# Designing a minibinder against the Ureaplasma ribonuclease P protein component

The target was the protein component of ribonuclease P from Ureaplasma.

Target sequence: MAKFFSLKKNLQILKIIKKHQKISTNIMSFYYLFTNDSKTHIAISVSKKHFKLATTRNRIKRLIKAYFLNLNIKLGYCNLVIIVNPSFMDGVFNVNQLIVEKAVLKIIKIRKDKRWEQRLIKKQSSTV

Starting binder: SDIEELEPLLPPIDVAIDIAEDRIEEGDDEDDEEDKKALKELISLKKRLTRRLYRAFDEDDYD

Predicted starting complex, target first:
């Protein structure tokens, strides 16, 4: 995937999690919100409850960033909050890479389906 | 009720706190003060919501 950016604003992070739109996997959950910005913004949550060492949490964040950077697909128009599950460290790099790829493809498909629905609604609304 | 409205807000806030705390621990950029401010805002919000929840619990237990 091309370059992505950090999702910094508290209100945006809270809004995404509260809306509860997510793809769940065994290693992490992908909370998503579609935007009009062509960029991808990502925040990664690694709980101190599950990962007590700061060096471990930093390594997890670096690994997850690598999974996104290694994607051959572009997400865009999307803000993500990633919540890391306790089983993340049980995974193998190549398997986790595929899990992330599958989740991103699913999010892209959901966006495409919603855009199709919106086009149908607009056509119904514009009949005079 | 207040309990039904407020309690679901705590888990999202805890996730945002985790994010802000980890950014401060990295401590590798000029945004450190902005991250600290963001964390303080979240802690204050959690404290206010927690107090409202305890008050709502006490009111439900009377009668």
């Amino acid at each position: 995937m091309a370059k992505f950016f950090s999702l910094k604003k508290n209100l945006q992070i809270l809004k995404i999690i509260k809306k509860h739109q997510k793809i769940s996997t065994n290693i992490m959950s992908f909370y998503y919100l579609f935007t009009n910005d062509s960029k991808t913004h990502i925040a990664i949550s690694v709980s101190k409850k599950h990962f007590k060492l700061a060096t471990t949490r930093n390594r997890i964040k670096r690994l997850i960033k690598a999974y996104f950077l290694n994607l051959n697909i572009k997400l865009g128009y999307c803000n993500l909050v990633i919540i890391v599950n306790p089983s993340f460290m049980d995974g193998v790099f190549n398997v986790n890479q595929l899990i992330v790829e599958k989740a991103v493809l699913k999010i892209i498909k959901i966006r495409k389906d919603k855009r199709w629905e919106q086009r149908l609604i607009k056509k119904q609304s514009s009949t005079v | 009720s207040d309990i039904e409205e407020l309690e679901p807000l705590l888990p999202p806030i805890d996730v945002a706190i985790d994010i802000a705390e980890d950014r401060i621990e990295e401590g590798d950029d000029e945004d450190d003060e902005e991250d600290k401010k963001a964390l303080k805002e979240l802690i204050s919000l959690k404290k206010r919501l927690t107090r409202r929840l305890y008050r709502a619990f006490d009111e439900d237990d009377y009668d």

All structures and binding outcomes here were computed, and none was measured.

## 1. P12V, E26K, A38V

This mutant was far less likely to bind than the starting design, by the model, and had no reliable pose. Binder Pro12 had rested on target Ile17, and the Ala38 backbone had hydrogen-bonded to target Asn10. E26K put a positive charge where a salt bridge to target Lys61 had been, plausibly causing repulsion.

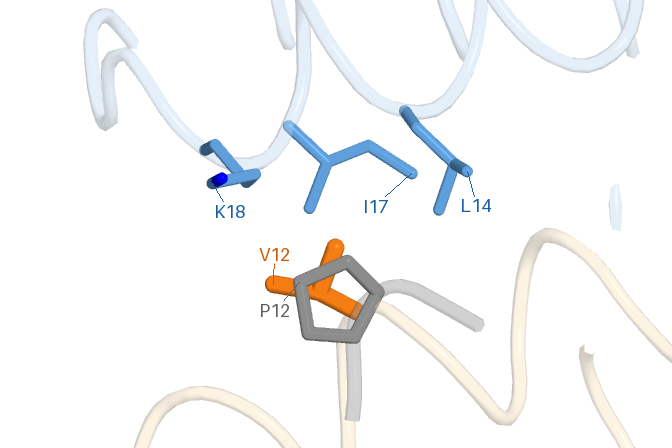
P12V near target Leu14, Ile17 and Lys18, with the old side chain gray, the new one orange and target residues blue. Here and below, any dashes link polar atoms that lie close in one sampled model; the description keeps to bonds found in a majority of the models.

## 2. E5D, E26L

The modelled interface improved, and this mutant became the template for further substitutions. Binder position 5 made no lasting contact either way. In helix 1, Leu26 gave up the salt bridge to target Lys61 and packed against target Asn58. The binder's loop appeared to compensate, with Asp28 pairing with target Lys61 and Asp29 with target Lys8.

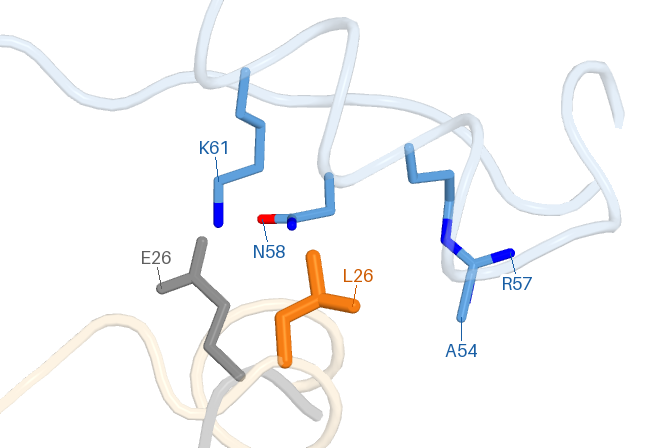
E26L beside target Arg57, Asn58 and Lys61.

## 3. D18P, D22N, L26K

These substitutions were predicted to impair binding severely, leaving no credible pose. Proline probably disrupted binder helix 1, Asn22 lacked the charge that had paired with target Arg57, and Lys26 again faced a basic surface. Any of these could have been responsible.

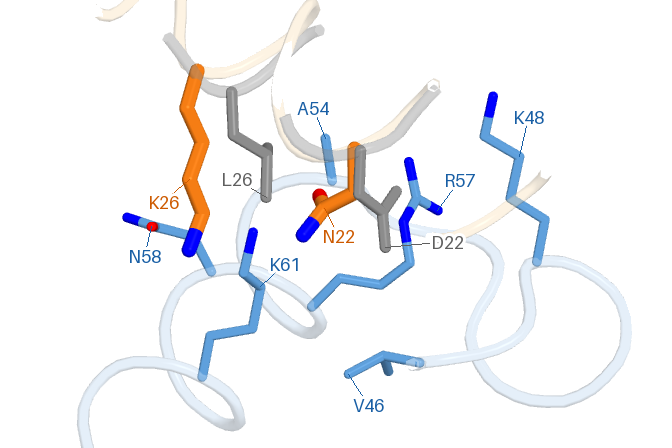
L26K and D22N laid onto the template's pose, near target Arg57, Asn58 and Lys61.

## 4. D28E, E34K, E41H

This mutant was expected to be a weaker binder. Glu28 in the loop kept the salt bridge to target Lys61. In helix 2, positions 34 and 41 lost their faint contacts with target Lys8 and Asn10, and the Ala38 backbone bond to Asn10 disappeared. Removing acids near a basic target may have outweighed the contacts gained elsewhere.

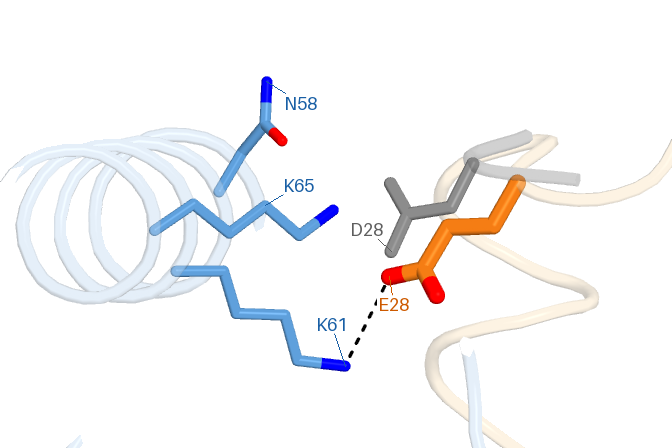
D28E with target Asn58, Lys61 and Lys65.

## 5. E25W, D35Y

The modelled interface deteriorated sharply. Binder Glu25 had bridged target Lys48 and Arg57, whereas Trp25 found no steady partner. Tyr35 in helix 2 lay against target Lys8 in place of a salt bridge, and binder Asp28 let go of target Lys61. Losing so much charge pairing was the likely cost.

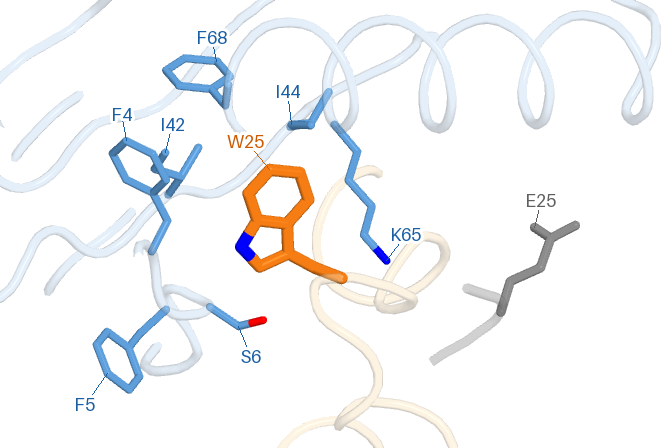
E25W, with the old binder laid onto the new pose, near target Phe4, Phe5 and Phe68.

## 6. I19Y, E25W

The pair was computed to be highly unfavorable, and no convincing pose emerged. Binder Ile19 had nestled among target Ile13, Ala43, Ile44 and Ser45, where tyrosine may have been too large. E25W also removed the acid serving target Lys48 and Arg57, so the effects could not be separated.

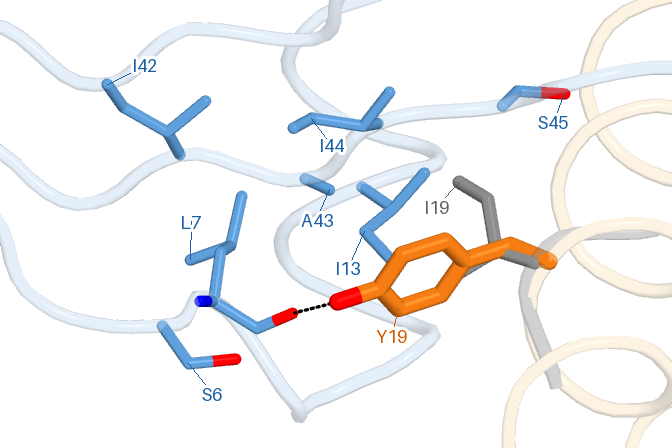
I19Y among target Ile13, Ala43, Ile44 and Ser45.

## 7. D18E, L42Y

By the model, this mutant was much less likely to bind, and it could not be placed with confidence. Binder Asp18 had only grazed target Ser45 and Ser47, while Leu42 had leaned on target Asn10. Both replacements were larger, but these few contacts did not explain so great a loss.

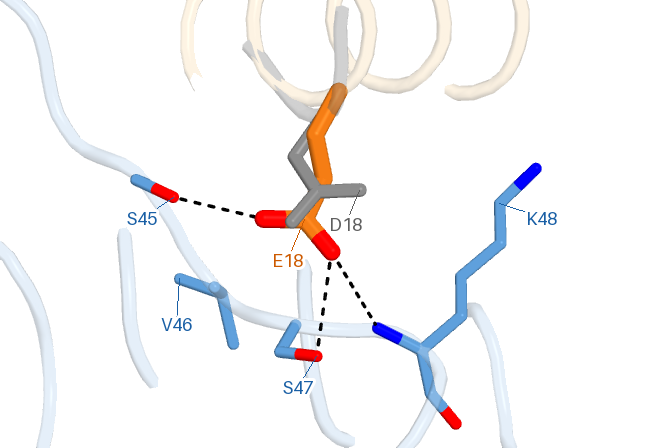
D18E beside target Ser45, Val46, Ser47 and Lys48.

## 8. E34R, A38K

Both substitutions together were predicted to impair binding. Binder Lys38 preserved the backbone bond to target Asn10, while Arg34 lost a marginal contact with target Lys8. Since little else changed, the added positive charge near Lys8 was a reasonable suspect.

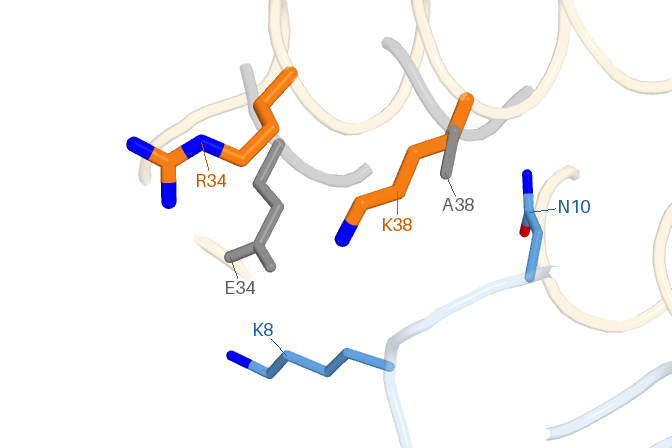
A38K and E34R near target Lys8 and Asn10.

## 9. A16L, L45R

A much weaker binder was expected here. Leu16 in helix 1 pressed on target Asn10, Ile13 and Leu14 more fully than alanine had, while Arg45 in helix 2 lost a light touch on Leu14. Binder Leu9, Ile19 and Ala38 lost contacts with target Lys18, Ala43 and Asn10, respectively. The extra bulk may have wedged neighboring residues away.

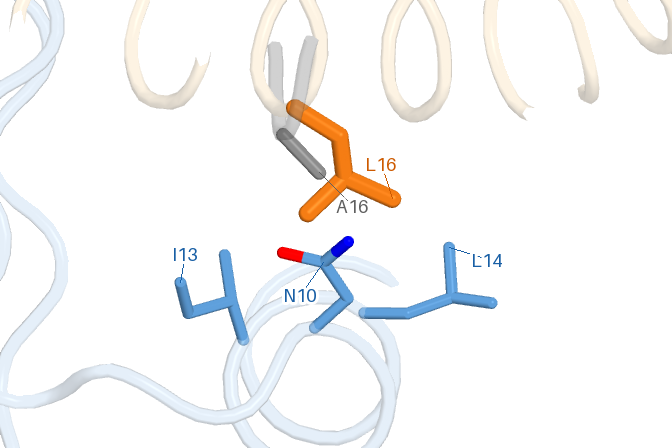
A16L against target Asn10, Ile13 and Leu14.

## 10. V15Y, A38Y

Adding two tyrosines was computed to be very unfavorable and gave no dependable pose. Binder Val15 had fitted against target Ile17 and Ile83, and Ala38 had sat close enough to target Asn10 for a backbone hydrogen bond. Either site may have lacked room for a ring.

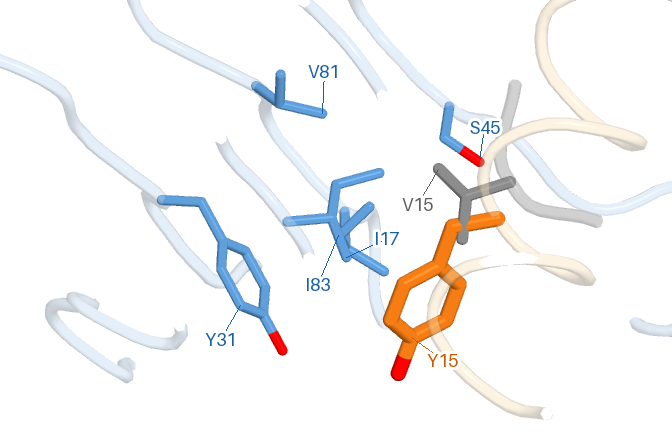
V15Y near target Ile17, Tyr31 and Ile83.

## 11. I19N, E21D, D28E

This mutant was far less likely to bind, by the model, and its placement was uncertain. Binder Glu21 and Asp28 had paired with target Lys48 and Lys61, and both positions stayed acidic. I19N seemed the harsher change, putting a polar amide into the largely nonpolar site by target Ile13 and Ala43.

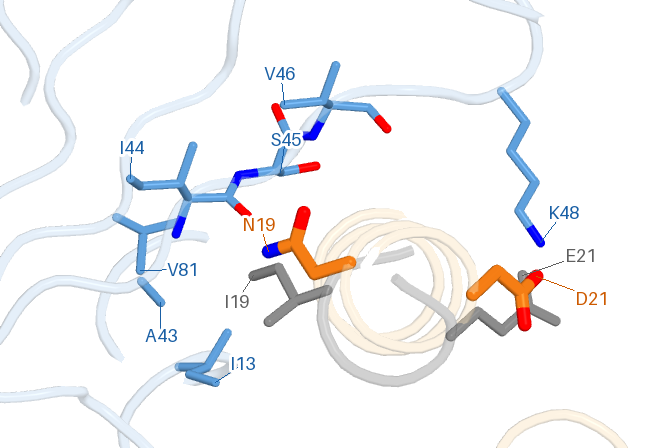
I19N and E21D laid onto the template's pose, near target Ile13, Ala43 and Lys48.

## 12. P12G, V15A, R23K

The modelled interface deteriorated greatly, and the binder shifted position. Gly12 only brushed the target's hydrophobic patch, and Ala15 kept target Ile83 but lost Ile17. Lys23 hydrogen-bonded to target Asn10 and the Lys8 backbone instead of the Leu7 backbone. Binder Asp28 and Asp29 lost their salt bridges. The smaller side chains probably left helix 1 poorly anchored.

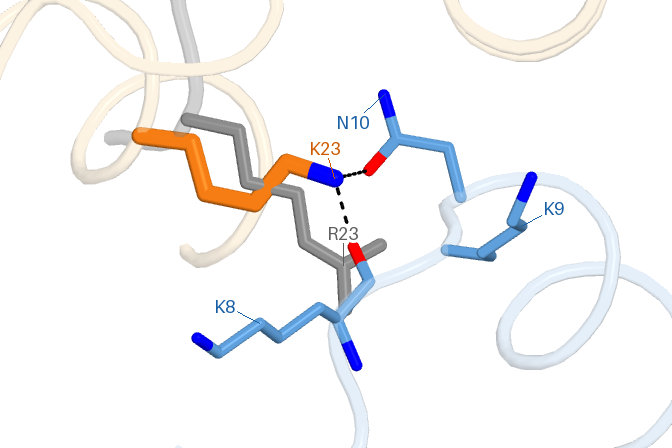
R23K near target Lys8, Lys9 and Asn10, with the old binder laid onto the new pose.

## 13. E21I, E25Q

Neutralizing these two acids in helix 1 was predicted to impair binding heavily. Ile21 made no stable contact, and Gln25 kept only a hydrogen bond to target Arg57. Both salt bridges to target Lys48 and the one to Arg57 were gone, suggesting that charge mattered here beyond hydrogen bonding.

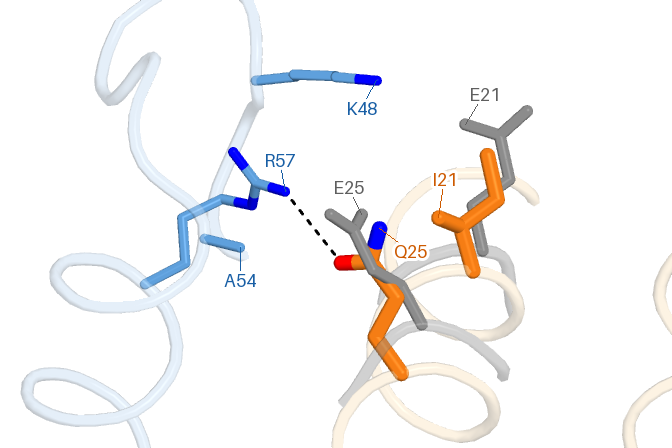
E25Q and E21I facing target Lys48, Ala54 and Arg57.

## 14. D18S, R23Y, E34D

This combination was computed to be unfavorable. Binder Ser18 gained a hydrogen bond to target Ser45. Tyr23 retained the bond to the target's Leu7 backbone and packed on its Ser6 and Lys8, while Asp34 lost a slight contact with Lys8. These mostly added contacts did not account for the decline.

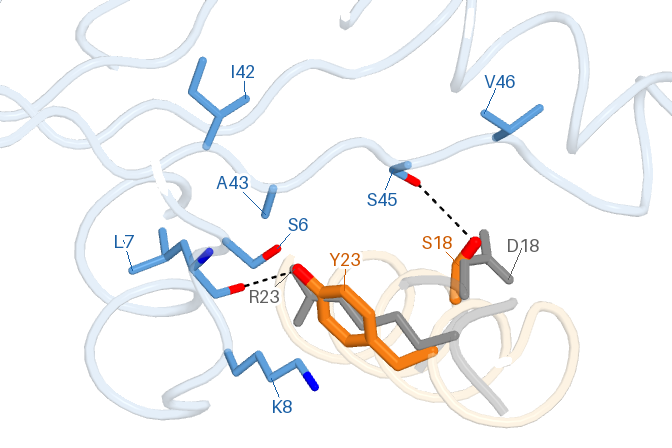
R23Y and D18S near target Ser6, Leu7, Lys8 and Ser45.

## 15. I13Y, A16V, R23E

The mutant was expected to be a far weaker binder, with no trustworthy pose. Binder Ile13 and Ala16 had both skimmed target Leu14, so larger residues may have crowded it. Glu23 also could not donate the hydrogen bond that arginine had made to the target's Leu7 backbone.

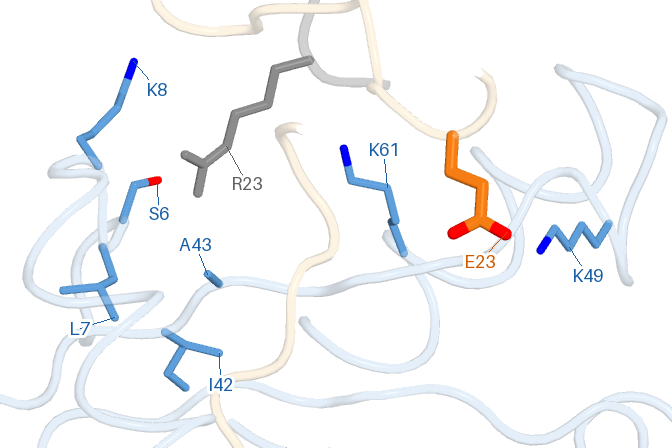
R23E laid onto the template's pose, near target Ser6, Leu7 and Lys8.

## 16. D22W, A38N

These substitutions were predicted to improve binding, and the mutant became the new template. Binder Asp22 had formed a salt bridge with target Arg57, whereas Trp22 spread across target Ile44, Val46, Arg57 and Lys61. An indole ring can cover both hydrophobic residues and the long stems of basic ones.

Binder Asn38 kept its backbone bond to target Asn10, packed against that residue and added a hydrogen bond to the target's Lys8 backbone. Binder Arg23 gained bonds to target Ser6 and the Ile42 backbone. These gains apparently outweighed the loss of the binder's Glu21 salt bridge and Leu26 packing.

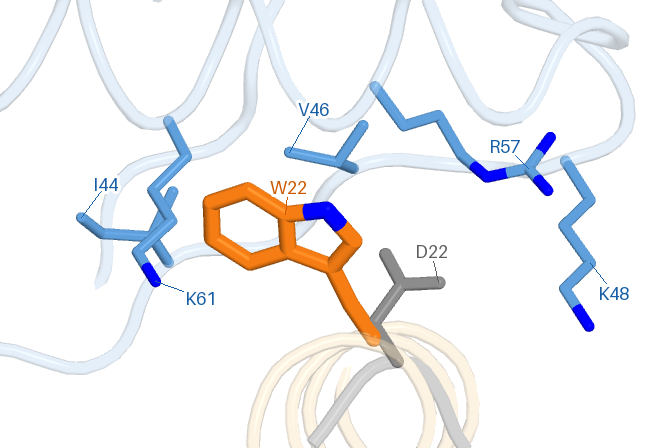
D22W with target Ile44, Val46, Arg57 and Lys61.

## 17. A16Q, W22N

The modelled interface deteriorated steeply. Binder Asn22 touched target Val46 and bonded to its backbone, but no longer covered target Ile44, Arg57 or Lys61. Gln16 packed on target Asn10 and Ile13, while binder Arg23 lost its bond to target Ile42 and approached the like-charged Lys61. Losing the ring probably hurt, though added bulk at position 16 may have too.

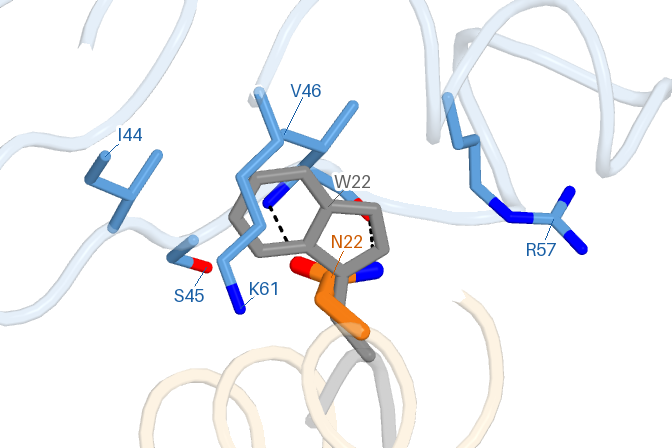
W22N near target Ile44, Val46, Arg57 and Lys61.

## 18. P11F, D18N, D35Y

This mutant was more likely to bind, by the model, and took over as the template. Binder Pro11 had made no steady contact, but Phe11 reached target Ile17 and Ile83, extending the hydrophobic packing. Asn18 lay on target Ser47 as aspartate had, and Tyr35 traded a salt bridge with target Lys8 for glancing contacts. Phe11 was the likeliest contributor, although it was never tested alone. That D35Y was tolerated here pointed to E25W as the problem in mutant 5.

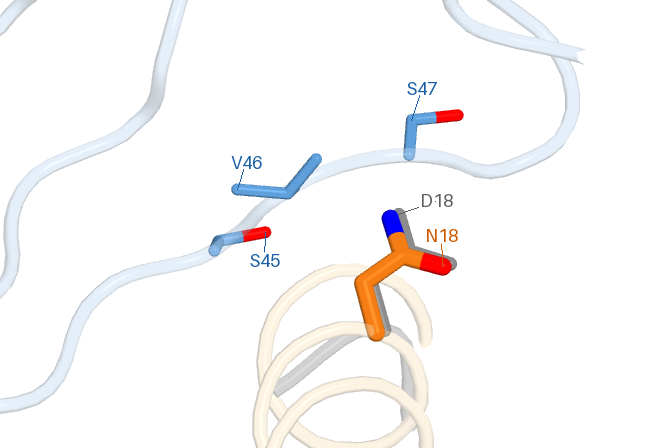
D18N beside target Ser45, Val46 and Ser47.

## 19. V15A, W22N, E25D

The set was computed to be strongly unfavorable. Binder Ala15 kept a backbone bond to target Ser45 but lost Ile17 and Ile83, and Asn22 again reached only target Val46. Asp25 paired with target Lys48 as well as Arg57, and Asn18 gained contacts, while binder Asp31 released target Lys8. The new polar contacts apparently could not replace the lost packing.

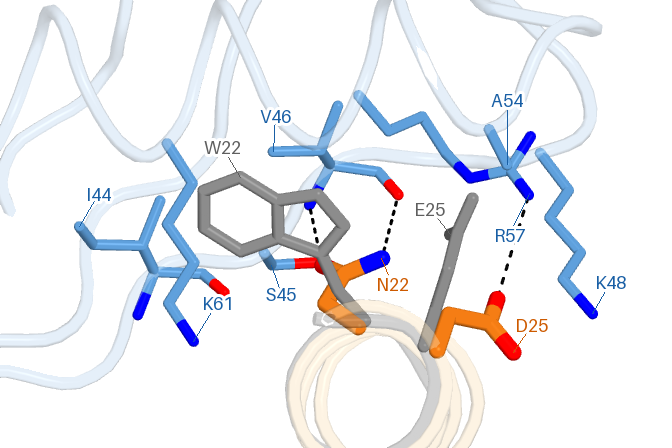
W22N and E25D near target Val46, Lys48, Arg57 and Lys61.

## What the predictions favored

Mutant 18 was the best design, carrying E5D, P11F, D18N, D22W, E26L, D35Y and A38N. Its interface was modelled with confidence, and it was expected to be a much stronger binder than the starting design.

Final binder: SDIEDLEPLLFPIDVAINIAEWRIELGDDEDDEEYKKNLKELISLKKRLTRRLYRAFDEDDYD

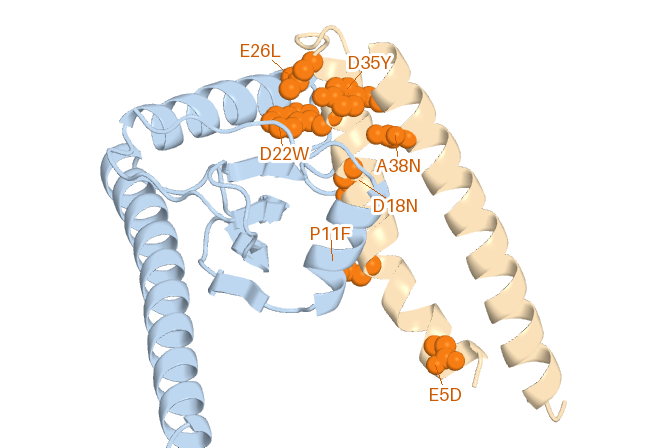
The final complex, with the target pale blue, the binder pale orange and side chains differing from the start as orange spheres.

The predictions favored a hydrophobic face on binder helix 1: Phe11, Pro12 and Val15 over target Ile17, with Phe11 and Val15 also on Ile83; Ile19 against target Ile13, Ala43 and Ser45; and a large aromatic at position 22 across target Ile44, Val46, Arg57 and Lys61. Around this core, they favored acids at binder positions 25, 28 and 31 for target Arg57, Lys61 and Lys8. Binder Arg23 and Asn38 supplied hydrogen bonds to the target backbone, and Leu26 and Leu42 packed on target Lys61 and Asn10.

Designs fared worse in the model when they added positive charge at binder positions 26, 34 or 38, removed the acid at 25, enlarged Ala16, or replaced Val15, Ile19, Trp22 or Arg23. Because every mutant combined substitutions, these preferences remained inferences.